# Side-chain swaps in a minibinder against pseudoazurin

The target was pseudoazurin, a copper-containing electron carrier from Pseudomonadota, with the sequence: MKKTLTALAASAALLMLANPAHAAEHVVKMLNNGKEGGMVFEPAYLKVDVGDTVIFEPTNSGHQVRSLAVPEGITPWKSELDKPFTLKVDKEGLYFYDCPPHLMMAMIGIIQAGKATNREAVEKAFKANRGRMMMNGKRADKLLEAIQ

The starting design was a helical minibinder of 72 residues: DPFKEFKNWLIEKRKNGEDKISINDIADFLDKLVKKTKDPVKKKILIYLKDGFRQMGGYIDDETYEDLLKNV

Modelled complex:
């Protein structure tokens, strides 16, 4: 005599609700005053996945974003003043950037996608610009230390 | 040298018992330096500092005071 009563079918329903993996969208605000003080990208350090998009939002006027060091093969960029800028993070590594009118106030940021493949280039670019930062120097040094 | 003038002005503000230096007062002093500075490179730097301070508003803290003395 056959016993046919095994109804353990609990695991498949959650997979049916999963969307296909999609690239995430991130917002970095350009602020006159943020949580870390005056003249900030917020967040200043952002960990993302390769394929993600980062939108730089000029929440206050007088800001723009310029790459200072990017992974090999990525074209350097500079947004127009007061315009949103969208970065597609197409390559693994570090994207180090500033707001040119506010570099003297250490208005800088770092996006990290995966491993820090170009750490030496970012540290070199940071060192080259560190002497221009007339205020918020400790904040700038802490940003560099956030690289994983 | 306008940057030496700026540094000396900050020192005098603290010596005269101002625990917090107003950012608008800093921007006003920098604007005076902009107007009398003829070197275009120095003038551009002063304009960026002045405009940046006006956008922030408020008062500088002790860390910012020390940074300015060190780096200006």
């Amino acid at each position: 005599m056959k016993k046919t009563l095994t109804a353990l079918a609990a695991s498949a329903a959650l997979l049916m609700l999963a969307n296909p993996a999609h690239a995430a969208e991130h917002v970095v605000k350009m602020l006159n005053n943020g949580k870390e003080g005056g003249m900030v990208f917020e967040p200043a350090y952002l960990k993302v996945d390769v394929g993600d998009t980062v939108i730089f939002e000029p929440t206050n006027s007088g800001h723009q974003v310029r790459s200072l060091a990017v992974p090999e093969g990525i074209t350097p960029w500079k947004s127009e003043l007061d315009k949103p800028f969208t970065l597609k993070v197409d390559k693994e590594g570090l994207y180090f950037y500033d707001c040119p009118p506010h570099l003297m106030m250490a208005m800088i940021g770092i996006i990290q996608a995966g491993k820090a493949t170009n750490r030496e280039a970012v540290e070199k670019a940071f060192k080259a610009n560190r002497g221009r930062m007339m205020m918020n120097g400790k904040r700038a040094d802490k940003l560099l230390e956030a690289i994983q | 040298d306008p940057f030496k003038e700026f540094k000396n002005w900050l020192i005098e503000k603290r010596k005269n018992g101002e625990d917090k230096i107003s950012i608008n007062d800093i921007a006003d002093f920098l604007d005076k330096l902009v107007k009398k500075t003829k070197d275009p490179v120095k003038k551009k730097i002063l304009i960026y500092l002045k405009d940046g301070f006006r956008q922030m508003g408020g008062y500088i803290d002790d860390e910012t005071y020390e940074d300015l003395l060190k780096n200006v």

The site lay mostly on loops of the target and was rich in methionine, including Met39, Met104, Met105, Met134 and Met135. From the binder's third helix, Ile45, Tyr48 and Leu49 met target Met104, Phe53 met target Met135, and Gln55 and Met56 reached the region around target Met39. The binder's fourth helix and final residue lay along target Met134 to Asn136.

All structures and binding outcomes described here were predicted by computation, and none was measured. In each round, one or more swaps were made in the working design, the best binder up to that point, and the variant was compared with it.

## 1. Met56Glu

Met56Glu sent computed binding sharply down and was discarded. In the binder's third helix, Met56 had nestled among target Gly38, Met39, Met105 and Met135, with its backbone hydrogen-bonded to target Asn33. With glutamate there, the binder could no longer be placed reliably on the target. A carboxylate is costly to remove from water, and these largely nonpolar surroundings probably offered little in return.

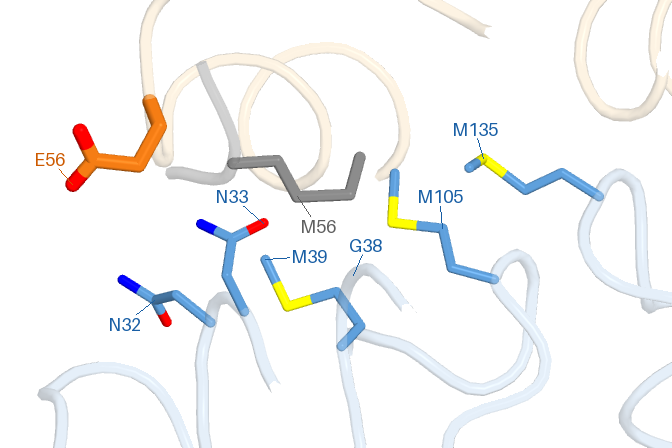
Met56Glu laid onto the earlier design's pose near target Met39, Met105 and Met135, with the old side chain gray, the new one orange and target residues blue. Dashes in these pictures mark polar contacts in a single prediction; the text goes by what most predictions agree on, which may be fewer bonds.

## 2. Gly52Tyr

Gly52Tyr was expected to reduce affinity, so glycine stayed. Gly52, also in the third helix, had only grazed target Met39, His102 and Met105. Tyrosine reached target Gly38, Met39, Met105 and Met135, but binder Gln55 lost its hold on target Met39 and His102, and binder Met56 lost its hydrogen bond to target Asn33. The ring may have gained its contacts by wedging the neighbouring turn of helix away.

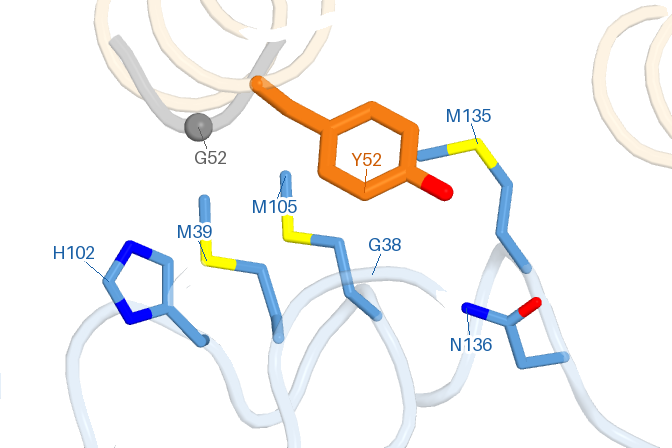
Gly52Tyr beside target Gly38, Met39, His102, Met105 and Met135.

## 3. Tyr48Arg

With Tyr48Arg, computed binding went up, and the swap entered the working design. The third-helix tyrosine had rested against target Pro101 and Met104. Arginine preserved those contacts and added a hydrogen bond to the backbone of target Pro100, although binder Met56 lost touch with target Met105. Arginine probably suited the position because its long stem could cover nonpolar surface while its tip reached a backbone carbonyl.

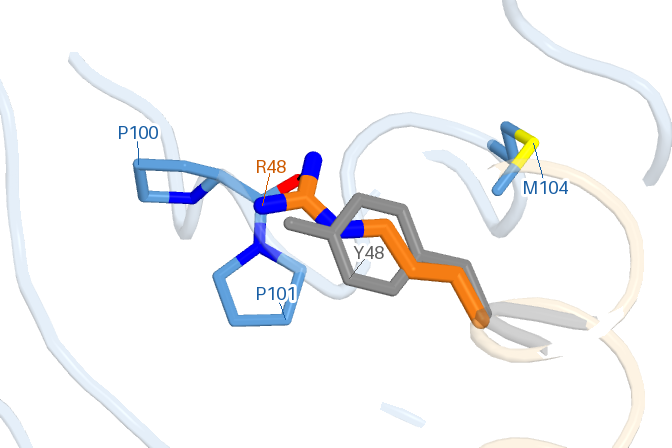
Tyr48Arg with target Pro100, Pro101 and Met104.

## 4. Leu49Met + Val72Ala

The pair Leu49Met + Val72Ala caused a large fall in computed binding and was dropped. Leu49 in the binder's third helix had bridged target Met104 and Met134, and the binder's terminal Val72 had also touched Met134. No dependable arrangement of the complex emerged for the variant. A more flexible chain at 49 or a smaller one at 72 could have loosened the fit, but their effects could not be separated.

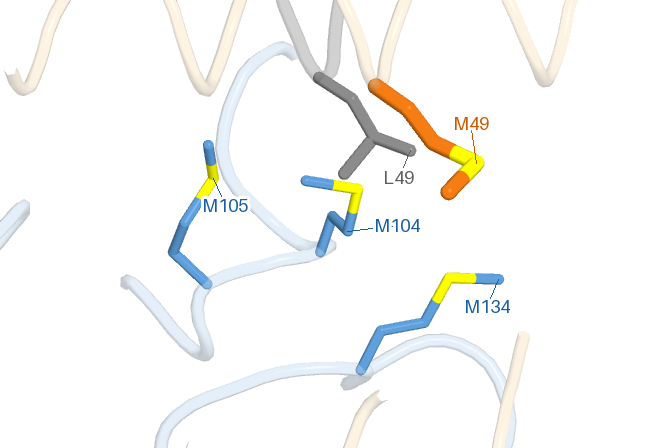
Leu49Met with target Met104, Met105 and Met134.

## 5. Leu49Glu + Asp67Ser

Leu49Glu + Asp67Ser was expected to reduce affinity greatly, and neither swap was kept. Asp67, in the binder's fourth helix, had lain against target Met135 and, in the working design, hydrogen-bonded to the backbone of target Asn136 and Gly137. The variant's position on the target was uncertain. Serine may have been too short for those bonds, while glutamate at 49 would have put a charge between target methionines; either could have been responsible.

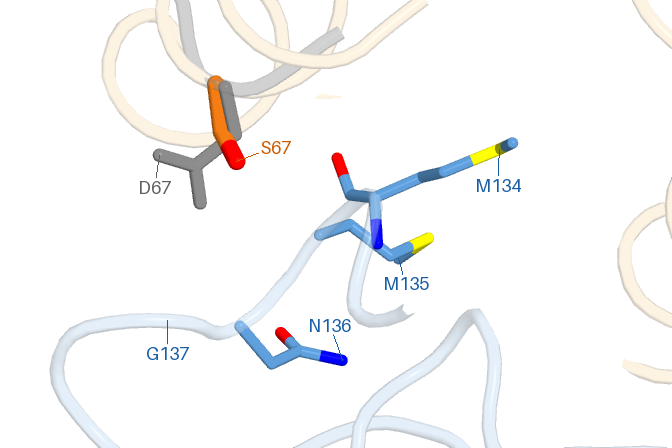
Asp67Ser overlaid on the earlier design's pose beside target Met134 to Gly137.

## 6. Asp67Pro

Computed binding dropped steeply with Asp67Pro, which was rejected. The prediction gave no trustworthy complex in which to trace new contacts. Proline's side chain cannot accept the hydrogen bonds that aspartate had received from the target backbone, and its ring may also have distorted the binder's fourth helix.

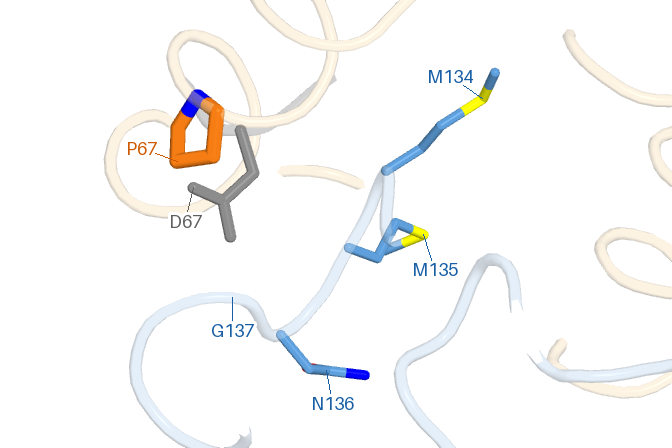
Asp67Pro beside target Met134, Met135, Asn136 and Gly137.

## 7. Met56Tyr + Val72Leu

Together, Met56Tyr + Val72Leu lowered computed binding by a wide margin and were set aside. Tyrosine touched target Gly38, Met39, Met105 and Met135 but lacked the backbone hydrogen bond that binder Met56 had made to target Asn33. The new terminal leucine scarcely reached target Met134. Binder Ile45, Leu49 and Asp67 also lost contact with target Met104, Met134 and Met135, respectively. Such scattered losses suggested that extra bulk at one or both positions had shifted the whole binder.

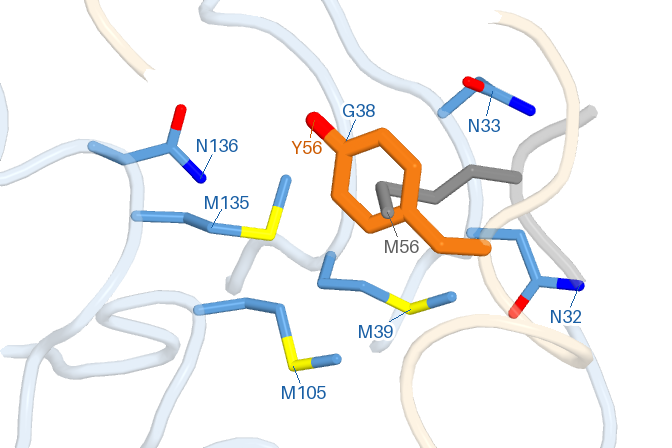
Met56Tyr among target Asn33, Gly38, Met39, Met105 and Met135.

## 8. Ile11Glu + Arg48Glu

Ile11Glu + Arg48Glu was expected to reduce affinity and was not adopted. Position 11, in the binder's first helix, had no lasting contact with the target before or after. Glutamate at 48 still met target Met104 but gave up Pro101 and the hydrogen bond to Pro100, and binder Met56 parted from target Gly38. Glutamate's inability to donate a hydrogen bond to a carbonyl was a plausible cause, though replacing Ile11 might also have unsettled the binder's fold.

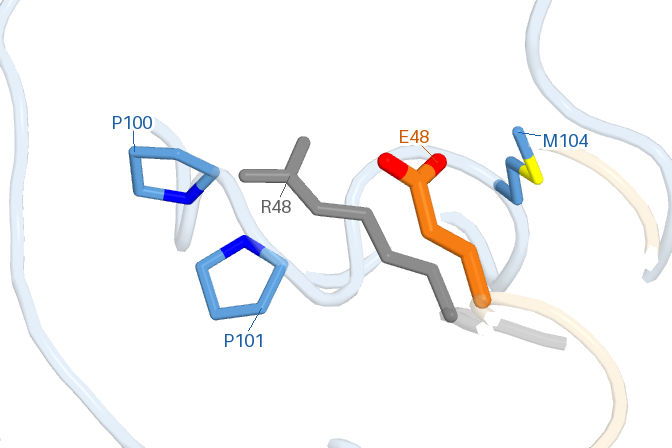
Arg48Glu with target Pro100, Pro101 and Met104.

## 9. Gly52Glu

After Gly52Glu, computed binding went far down, and glycine was again retained. Where glycine had skimmed target Met39, His102 and Met105, glutamate left the binder without a well-defined placement. Taken with the tyrosine result, this suggested that there was little room for a large side chain here, with burial of a charge perhaps adding to the cost.

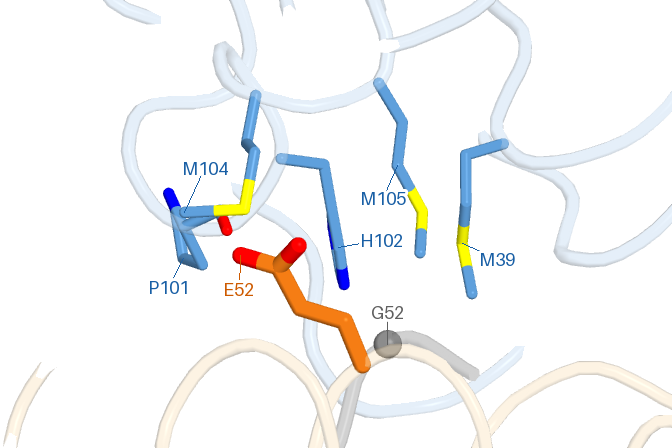
Gly52Glu near target Met39, His102, Met104 and Met105.

## 10. Glu63Val

Glu63Val brought computed binding down and was not carried forward. The glutamate, in the binder's fourth helix, had made only glancing contact with target Lys138, and valine made no persistent contact. So small a difference did not readily explain the result. A lost long-range attraction to the lysine, or valine's poorer fit in a helix, may have contributed.

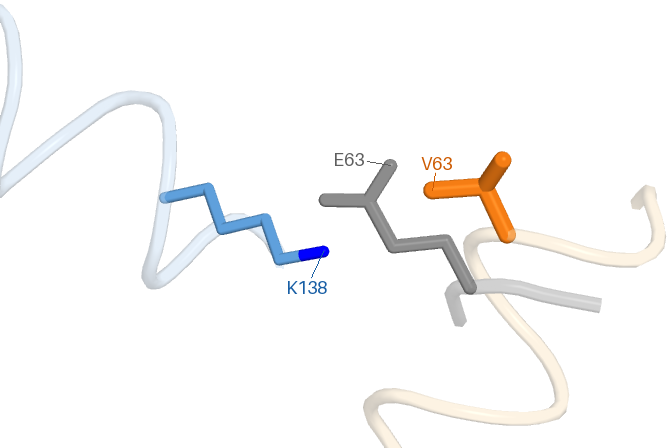
Glu63Val with target Lys138.

## 11. Leu49Phe

A reduction in affinity was expected from Leu49Phe, so leucine remained. Like leucine, the ring touched target Met104 and Met134. Binder Phe53 gained contact with target Met105, and binder Asn71 formed a hydrogen bond to the backbone of target Met134. However, binder Arg48 lost its bond to target Pro100, and binder Val72 separated from target Met134. The larger side chain apparently rearranged its neighbours at a net cost.

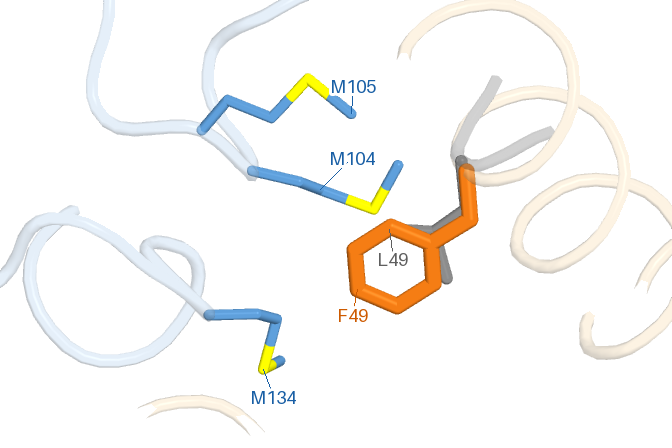
Leu49Phe with target Met104, Met105 and Met134.

## 12. Asp67Asn

Asp67Asn drove computed binding sharply down and was discarded. In place of aspartate's contacts with target Met135 to Gly137, there was no convincing bound arrangement. Asparagine is nearly the same size, but it is neutral and exchanges an acceptor oxygen for a donor group. Along with the serine and proline variants, this pointed to a need for a carboxylate facing the target's backbone NH groups.

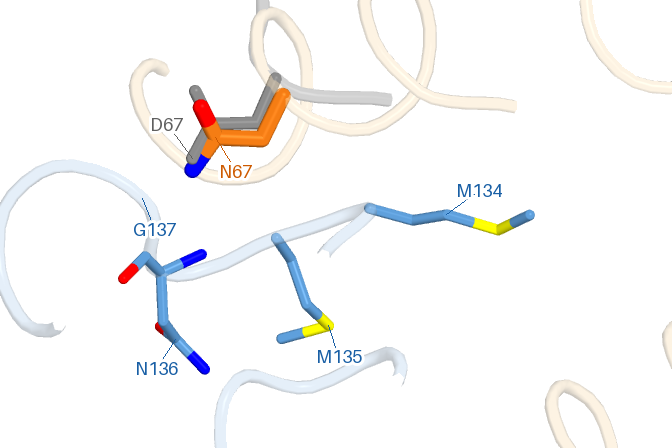
Asp67Asn superimposed on the earlier design's pose beside target Met134 to Gly137.

## 13. Gln55Ala

Gln55Ala was expected to enhance affinity and joined Arg48 in the working design. The third-helix glutamine had touched target Met39 and formed hydrogen bonds with target Asn32, Ser61 and His102. Alanine merely brushed target Asn32, Asn33 and Met39, but binder Phe53 and Met56 both gained contact with target Met105. The smaller residue may have let the helix settle against the methionines, while the lost hydrogen bonds may have done little more than replace bonds to water.

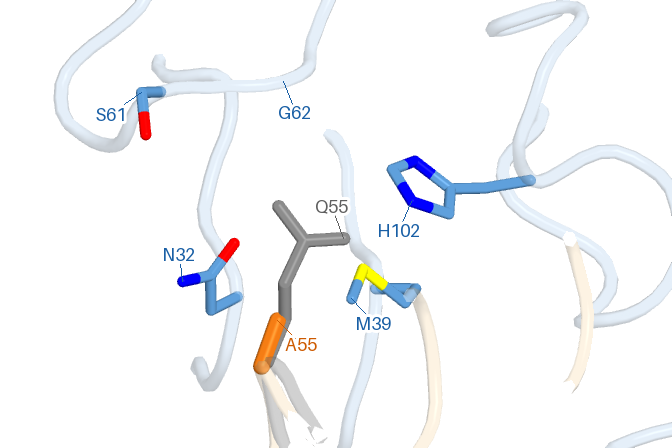
Gln55Ala near target Asn32, Met39, Ser61 and His102.

## 14. Leu68Ala

Leu68Ala produced a large drop in computed binding and was rejected. In the working design, Leu68 of the fourth helix lay against target Met134; with alanine, the binder's placement became unreliable. Truncation probably removed nonpolar surface needed by that methionine, and it may also have weakened packing within the binder.

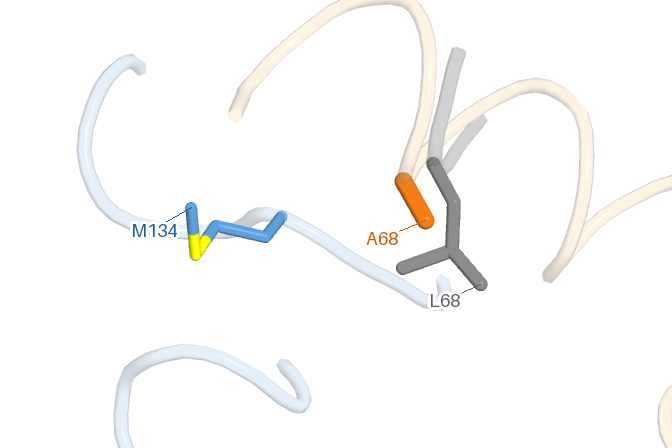
Leu68Ala beside target Met134.

## 15. Leu68Val

Leu68Val was likewise expected to reduce affinity greatly, and leucine was kept. Again, no credible complex was obtained. Valine is nonpolar, but it is shorter than leucine and branches closer to the backbone. Both swaps at this position were consistent with a need for leucine's reach toward target Met134.

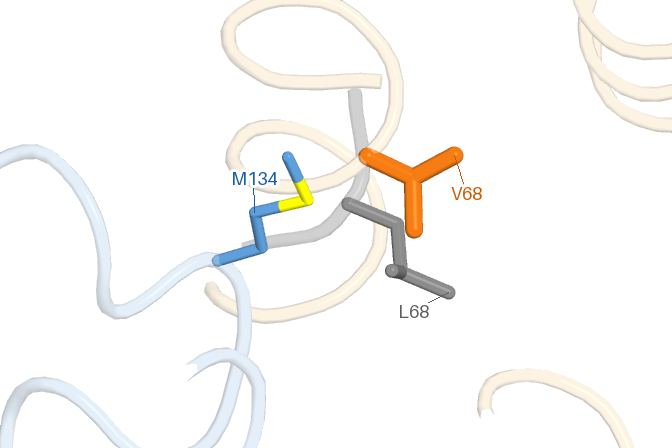
Leu68Val beside target Met134.

## 16. Ile45Asp

Computed binding rose with Ile45Asp, which was added to the working design. The third-helix isoleucine had touched target Met104; aspartate kept that contact and formed a salt bridge with target Arg132. Elsewhere, Phe3 in the binder's first helix reached target Met134, while binder Arg48 lost contact with target Met104. Unlike the glutamates tried at 52 and 56, this carboxylate found a positive partner, which likely accounted for the gain.

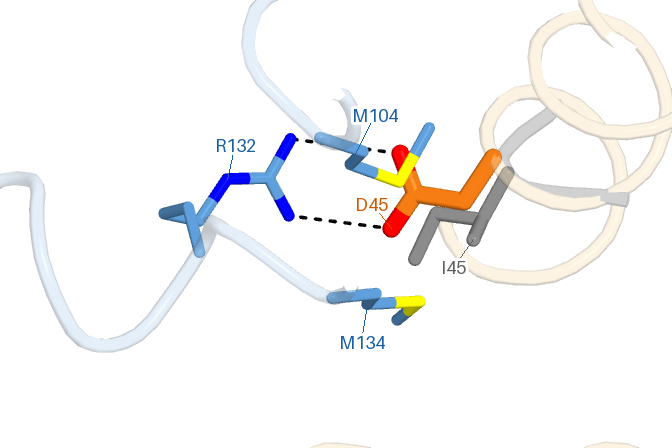
Ile45Asp with target Met104, Arg132 and Met134.

## 17. Ile23Lys + Val34Ala

Ile23Lys + Val34Ala was expected to enhance affinity, and both swaps were retained. These positions lay in the binder's second helix, and neither made sustained contact with the target before or after. The contacts therefore did not explain the gain, and neither swap could be credited individually.

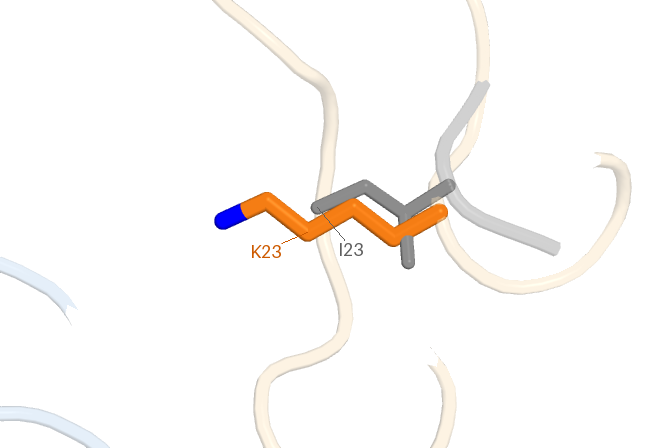
Ile23Lys, with no target residue near enough to be drawn.

## The resulting design

The best design overall carried Ile23Lys + Val34Ala + Ile45Asp + Tyr48Arg + Gln55Ala. Its computed binding was far above that of the starting design, and its interface was predicted with confidence.

Its sequence was: DPFKEFKNWLIEKRKNGEDKISKNDIADFLDKLAKKTKDPVKKKDLIRLKDGFRAMGGYIDDETYEDLLKNV

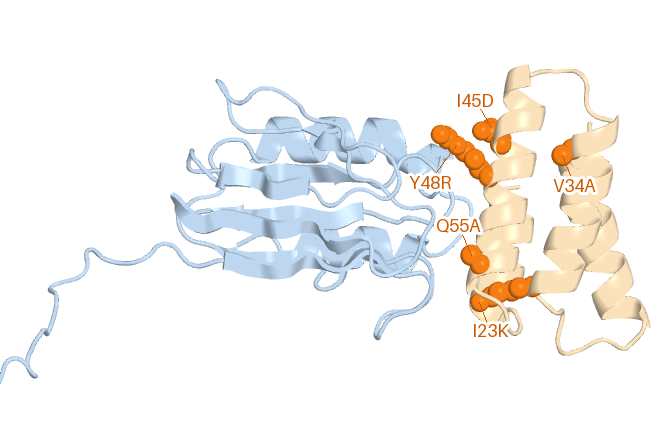
The whole final complex, with the target pale blue, the binder pale orange and side chains that differ from the start as orange spheres.

## What the predictions favored

The predictions favored a closely fitted nonpolar surface over the target's methionines. Binder Leu49 bridged target Met104 and Met134, and binder Phe3, Leu68, Asn71 and Val72 also gathered around Met134. Binder Phe53, Met56 and Thr64 covered target Met135, with Met56 extending to target Met39 and Met105. Among the residues tried, leucine was preferred at 49 and 68 and methionine at 56, with small residues at 52 (glycine) and 55 (alanine).

Charged side chains were favored where the target supplied a partner: aspartate at 45 for target Arg132, arginine at 48 for the backbone of target Pro100, and aspartate at 67 for the backbone around target Asn136. The predictions argued against acidic residues at 52 or 56, aromatic bulk at 49 or 52, valine in place of binder Glu63, a shorter side chain at 68, and loss of the carboxylate at 67, even to asparagine.